This handout follows a nanobody against gamma-L-glutamyl-butirosin B gamma-glutamyl cyclotransferase.

Target sequence, numbered from its first residue: MTPVRLPFFVYGTLRPGEVNHDLFLRGRVRCEEPGRLPGALLYDGPGYPYVVEEPHGGPVRGELVTADPGEYDELLTALDELEEYRPRDPRNLYERVAREVVRVADGTAVRAWVYVAAPSVAARLRSRGTLIGSGDWLTRRPAAPPPPPAPRTP

Starting nanobody, the first working design, also numbered straight along the chain: QVQLVESGGGLVQAGGSLRLSCAASGFDLFGYRMGWYRQAPGKEREFVAAISWYSGRTYYADSVKGRFTISRDNAKNTVYLQMNSLKPEDTAVYYCAVLPRHVLLTTGEYAYWGQGTQVTVSS

All structures and binding outcomes here are computer predictions scored by a model; nothing was measured.

### Tyr54 to Ile

What if Tyr54, in the second CDR loop, loses its aromatic ring and hydroxyl and becomes Ile? Predicted binding is reduced, so Tyr54 stays. Ile54 still packs against the target's Arg91 and Leu93, but the hydrogen bond from Tyr54 to Ser120 is gone. Nearby, the binder's Arg57 also loses its hydrogen bond to the Glu84 backbone and its packing on Arg86. The likely reason is that Ile has no polar group to replace the hydroxyl.

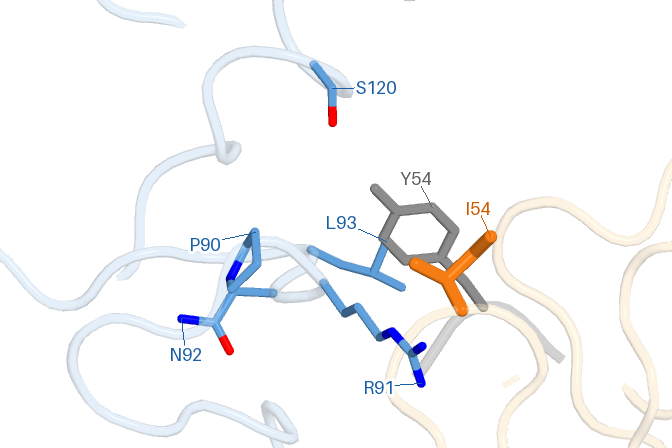
Tyr54 to Ile, with the old side chain in gray, the new one in orange and target residues including Arg91, Leu93 and Ser120 in blue. Here and below, any dashes link polar atoms that lie close in one sampled model; some don't hold up in repeat predictions, and the text doesn't count them.

### Phe30 to Tyr with His102 to Phe

How does the working design respond when Phe30 in the first CDR loop gains a hydroxyl and His102 in the third becomes a plain aromatic? Predicted affinity decreases sharply, and both changes are dropped. Phe30 had packed on the target's Leu93, Val121 and Arg124. His102 had hydrogen-bonded to Thr13 and Glu83 while packing on Tyr48, Leu82 and Tyr94. The model cannot place the new variant dependably, so there are no new contacts to compare. Phe cannot replace the side-chain hydrogen bonds of His, which may contribute, but the pair doesn't show which change does the harm.

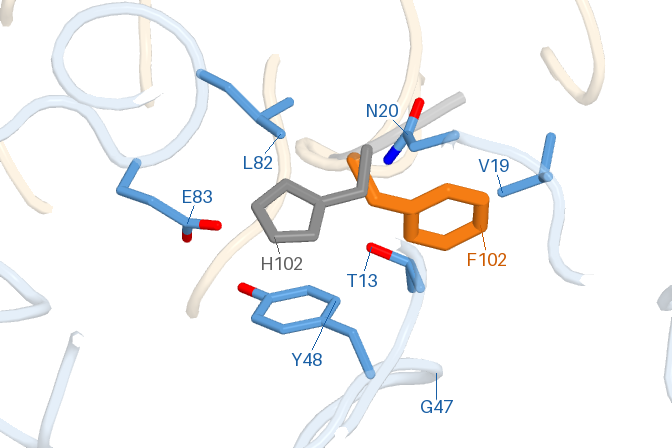
His102 to Phe, near target residues Thr13, Tyr48, Leu82 and Glu83.

### Arg101 to Leu

Can a greasy side chain stand in for a charged one at position 101, in the third CDR loop? Predicted binding is improved, and Leu101 joins the working design. Arg101 had made a salt bridge with the target's Glu84, hydrogen bonds to the backbone of Leu82 and Glu83, and packing on Tyr48 and Leu93. Leu101 keeps that packing and also rests against Glu84, but every polar contact of Arg101 disappears. Elsewhere, Arg57 loses a hydrogen bond to the Glu84 backbone and His102 loses one to Thr13. The gain, despite these losses, suggests that a nonpolar side chain suits the surface of Tyr48 and Leu93.

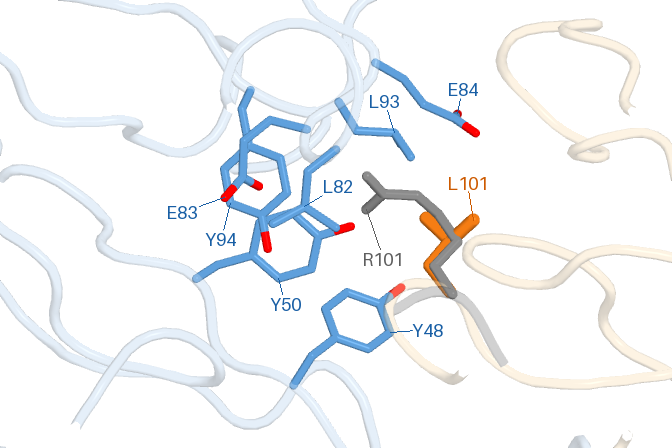
Arg101 to Leu, beside target residues Tyr48, Glu84 and Leu93.

### Tyr54 to Phe with Ser55 to Glu

What follows when two neighbors in the second CDR loop change together, Tyr54 losing its hydroxyl and Ser55 gaining a negative charge? Predicted affinity falls heavily, and the working design is unchanged. Tyr54 had packed on Arg91 and Leu93 and hydrogen-bonded to Ser120, while Ser55 had hydrogen-bonded to Glu84. No trustworthy placement emerges for the variant. Glu55 would bring a second negative charge toward Glu84, a plausible source of trouble, though the two changes cannot be separated.

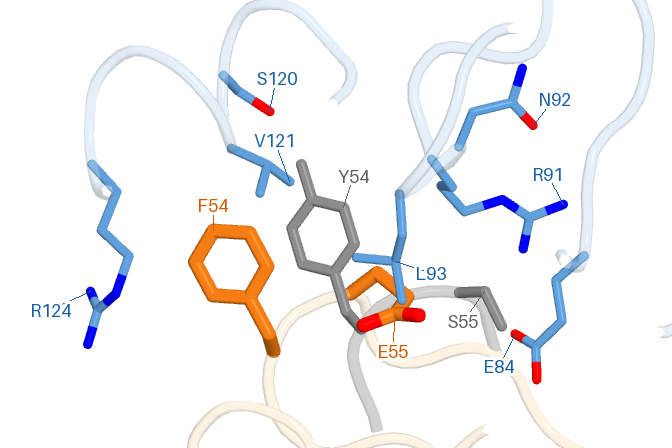
Tyr54 to Phe and Ser55 to Glu, near target residues Glu84, Arg91, Leu93 and Ser120.

### Gly26 to Tyr

Does a large aromatic residue in place of Gly26, at the start of the first CDR loop, make a difference? Predicted binding is essentially unchanged, and Gly26 is kept. Gly26 had no steady contact with the target. Tyr26 forms a backbone-to-backbone hydrogen bond with Arg152, and the side chain of the binder's Tyr32 gains one to the backbone of Pro147. No contact is listed for the new side chain itself, which may be why its bulk brings no clear benefit.

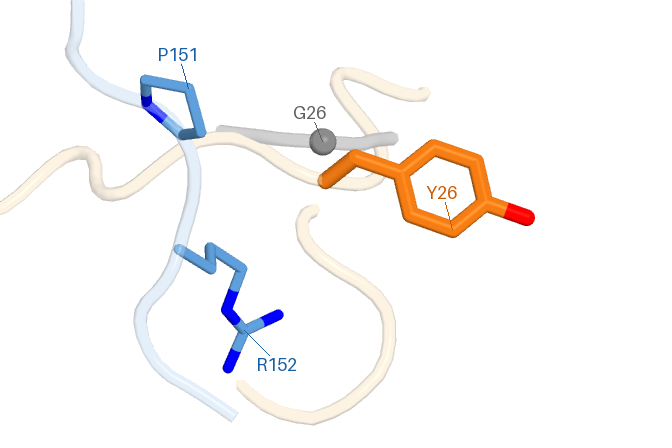
Gly26 to Tyr, near target residues Pro151 and Arg152.

### Phe30 to Tyr

With His102 left alone, how does Phe30 to Tyr fare in the first CDR loop? Predicted binding is reduced, and Phe30 remains. Phe30 packs on Leu93, Val121 and Arg124 of the target; Tyr30 keeps only Arg124. The added hydroxyl probably sits poorly beside nonpolar Leu93 and Val121. The drop is smaller than when this change was paired with His102 to Phe, though that pair was tested on an earlier working design.

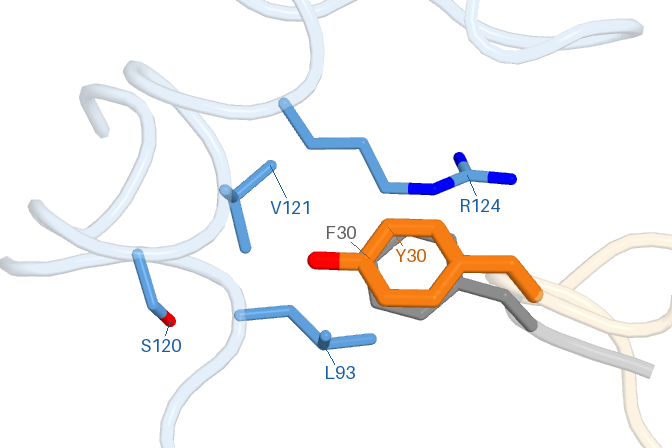
Phe30 to Tyr, beside target residues Leu93, Val121 and Arg124.

### His102 to Tyr with Leu104 to Phe

Is there room for two larger aromatic side chains in the third CDR loop? Predicted affinity drops by a large margin, and both changes are set aside. His102 had packed on Tyr48, Leu82 and Tyr94, with a hydrogen bond to Glu83 and another from its backbone to Asn20. Leu104 had packed on Leu23. The variant has no reliably modelled position. Extra size at one or both sites may be the problem, but the test cannot say which.

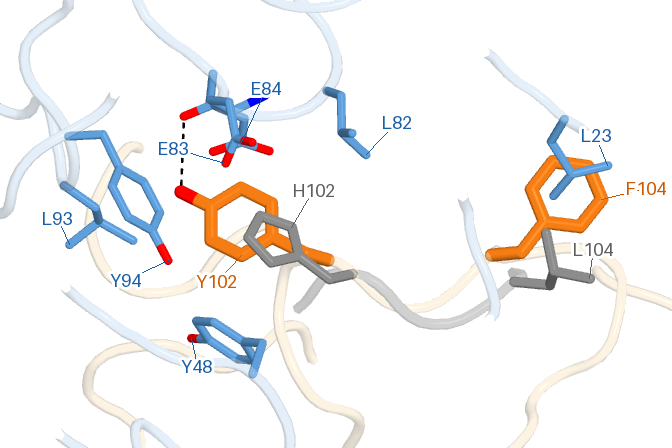
His102 to Tyr and Leu104 to Phe, near target residues Leu23, Tyr48, Leu82 and Glu83.

### Asp28 to Met with Arg57 to Lys

What happens when Asp28 in the first CDR loop loses its charge while Arg57 in the second keeps its own in a different shape? Predicted binding is greatly reduced, and the working design stands. Asp28 had formed a salt bridge with the target's Arg124. Arg57 had packed on Glu84 while lying close to the like charge of Arg86. The model offers no firm placement for the pair. Met cannot form the salt bridge, which may account for part of the loss, but Lys57 was not tested separately.

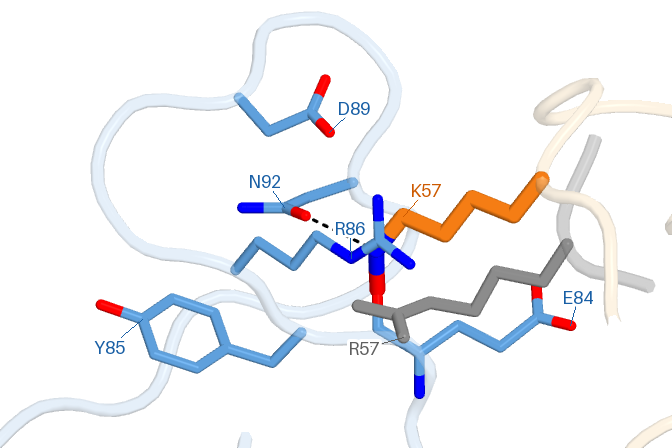
Arg57 to Lys, near target residues Glu84 and Arg86.

### Phe30 to Ser

What if Phe30 is cut down to a small, polar side chain? Predicted affinity decreases severely, so Phe30 stays. It had covered Leu93, Val121 and Arg124, and the variant cannot be positioned with any assurance. Ser is probably too small and too polar to fill that place.

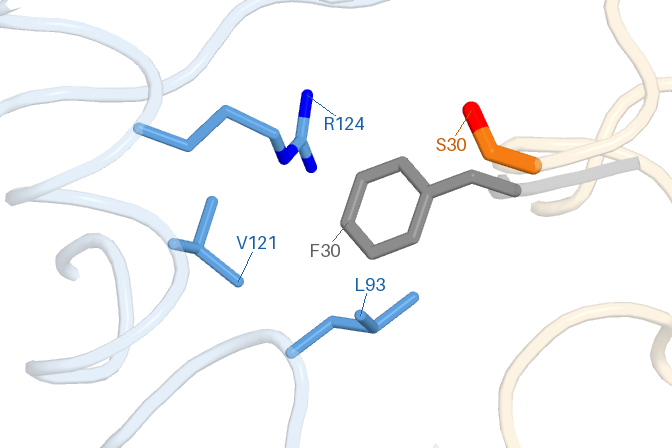
Phe30 to Ser, beside target residues Leu93, Val121 and Arg124.

### Asp28 to Phe with Ser52 to Asn

Can an aromatic ring replace the charge of Asp28 while Ser52, in the second CDR loop, becomes the longer Asn? Predicted binding is reduced, and neither change is carried forward. Phe28 packs on Arg124 where Asp28 had a salt bridge. Asn52 keeps the hydrogen bond of Ser52 to Glu84 and adds packing there. Losing the opposite-charge pair may matter more than the packing gained, but the whole binder also shifts, so the cause remains open.

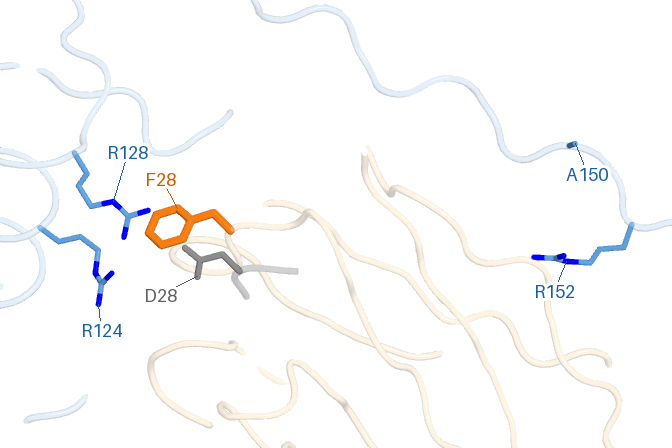
Asp28 to Phe, near target residues Arg124, Ala150 and Arg152.

### Gly26 to Pro with Leu29 to Val

How does the first CDR loop take a rigid Pro at position 26 and a slightly smaller Val at 29? Predicted affinity decreases, and the working design keeps Gly26 and Leu29. Neither original residue had a steady target contact. Pro26 now packs on Arg152, Val29 still touches nothing steadily, and the binder's Val2 gains packing on Pro149. Tyr54 loses its hydrogen bond to Ser120. These mixed contacts do not clearly explain the result.

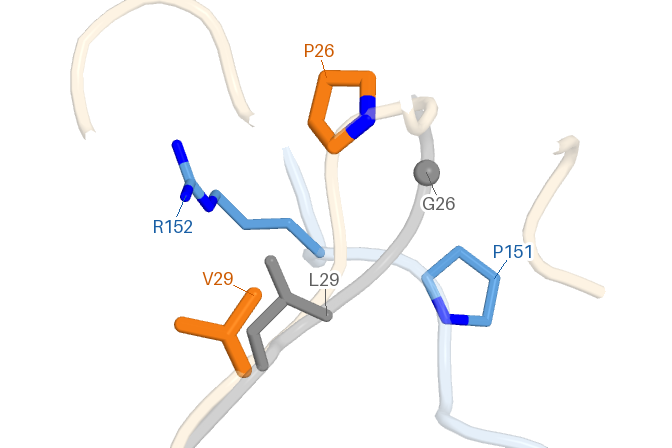
Gly26 to Pro and Leu29 to Val, near target residues Pro151 and Arg152.

### Tyr59 to Phe

How much rests on the hydroxyl of Tyr59, in the second CDR loop? Predicted binding is about the same without it, and Tyr59 is retained. Tyr59 hydrogen-bonds to the target's Glu84; Phe59 is left with only a marginal contact there. Ser52 and Ser55 also hydrogen-bond to Glu84, which may make this bond dispensable.

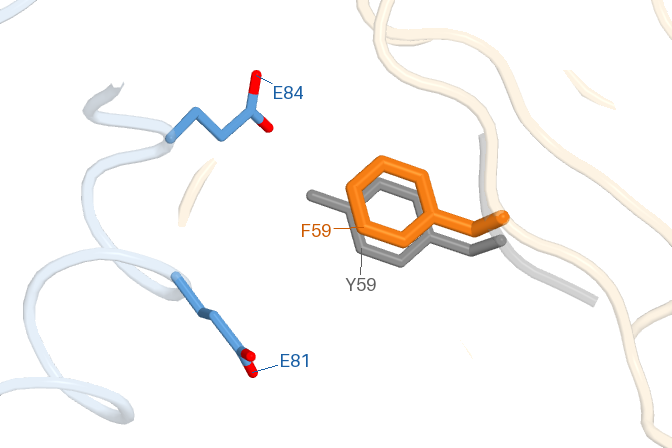
Tyr59 to Phe, near target residues Glu81 and Glu84.

### Phe27 to Tyr

What does an added hydroxyl do at Phe27, in the first CDR loop? Predicted binding is improved, and Tyr27 enters the working design. Phe27 had no steady target contact. Tyr27 packs on Pro149 and Pro151, and its backbone hydrogen-bonds to Arg152. Leu29 now packs on Pro149, while the side chains of Tyr32 and Tyr112 reach the backbones of Pro147 and Pro146. The gain probably comes from this wider hold on the proline-rich stretch, since aromatic rings pack well on proline.

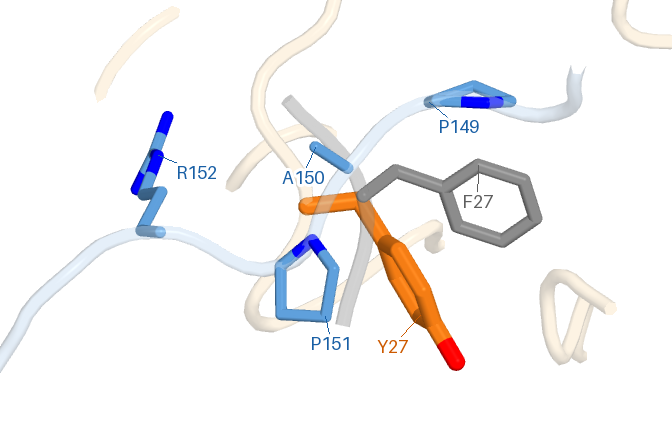
Phe27 to Tyr, beside target residues Pro149, Pro151 and Arg152.

### Leu29 to Glu

Will the first CDR loop accept a negative charge at position 29? Predicted affinity decreases greatly, and Leu29 is kept. Leu29 had packed on Pro149; Glu29 has no steady contact. The binder shifts, and Tyr27 loses both its packing on Pro149 and its backbone hydrogen bond to Arg152. Gly26 loses its backbone link to Arg152 as well. New packing by Leu101 on Glu84 and His102 on Glu83 does not make up for this. A charged side chain is likely a poor match for nonpolar Pro149.

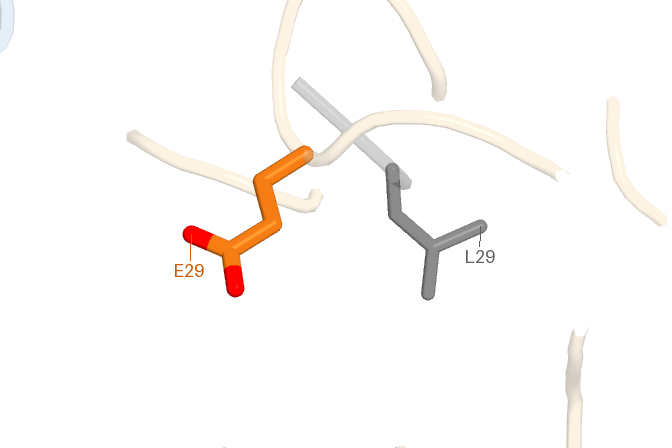
Leu29 to Glu, with the old binder laid onto the new pose and no target residue close enough to be drawn.

### Tyr54 to Ile with Arg57 to Tyr

What if Ile54 returns, now alongside an aromatic residue in place of Arg57? Predicted binding is improved, and both changes are carried forward. Ile54 keeps packing on Leu93 but gives up Tyr54's contacts with Arg91 and its hydrogen bond to Ser120. Arg57 had packed on Glu84 with Arg86's like charge nearby; Tyr57 packs on both. Pro100 also gains packing on Tyr48, and Leu104 on Val19. Removing the like-charge contact may help. Ile54 alone lowered predicted binding in the starting design, but Tyr57 was never tested alone, so the credit stays shared.

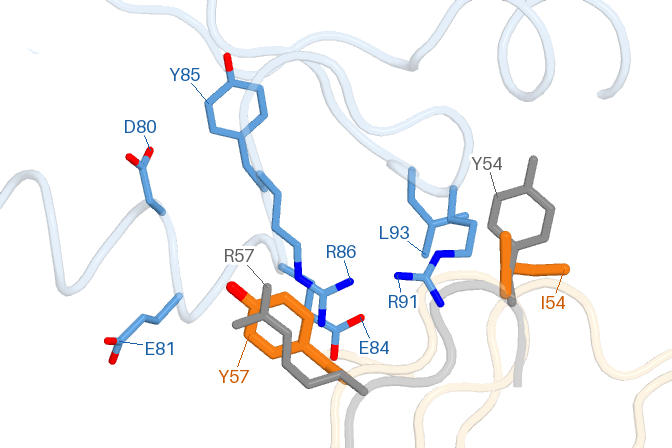
Tyr54 to Ile and Arg57 to Tyr, near target residues Glu84, Arg86, Arg91 and Leu93.

### Tyr32 to Ser

Can Tyr32, in the first CDR loop, be trimmed to Ser? Predicted binding is reduced, and Tyr32 stays. Its ring packs on Pro46, Pro148 and Pro149, and its side chain hydrogen-bonds to the backbones of Pro147 and Pro148. Ser32 makes no steady contact. Val2 and Tyr27 also lose their packing on Pro149, and Gly26 its backbone bond to Arg152. Ser is probably too small to cover the prolines.

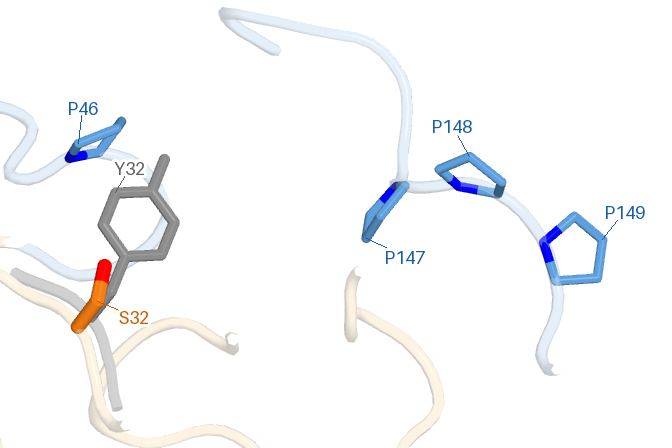
Tyr32 to Ser, beside target residues Pro46, Pro147, Pro148 and Pro149.

### The final design and its lessons

The best design overall carries Phe27 to Tyr, Tyr54 to Ile, Arg57 to Tyr and Arg101 to Leu. Its predicted binding is far better than that of the starting nanobody.

Final sequence: QVQLVESGGGLVQAGGSLRLSCAASGYDLFGYRMGWYRQAPGKEREFVAAISWISGYTYYADSVKGRFTISRDNAKNTVYLQMNSLKPEDTAVYYCAVLPLHVLLTTGEYAYWGQGTQVTVSS

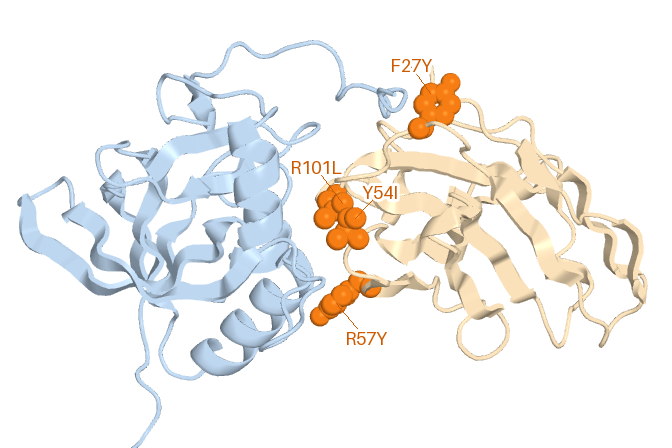
The final complex, with the target in pale blue, the binder in pale orange and the changed side chains as orange spheres.

The predictions favor a binder that covers the target's proline-rich stretch, Pro145 to Pro151, with aromatic residues. Tyr27 and Tyr32 have direct support from single changes. Leu29 should not become Glu.

Beside Leu93 and Val121, position 30 calls for Phe: Tyr is worse and Ser much worse. Position 101 favors Leu over Arg, even at the cost of a salt bridge.

Other lessons are less certain because changes came together. Asp28 looks worth keeping opposite Arg124, as both variants that replaced it fell. His102 also looks valuable, since Phe and Tyr each appeared in a heavily weakened pair. Near Glu84 and Arg86, Tyr57 with Ile54 is favored as a combination, and Glu at position 55 is a risk.

Not every contact carries equal weight. Tyr59 can lose its hydrogen bond to Glu84 with little predicted effect, and Tyr at position 26 brings no clear gain. For this target, the predictions reward nonpolar and aromatic coverage, with charge reserved for places where an opposite charge waits.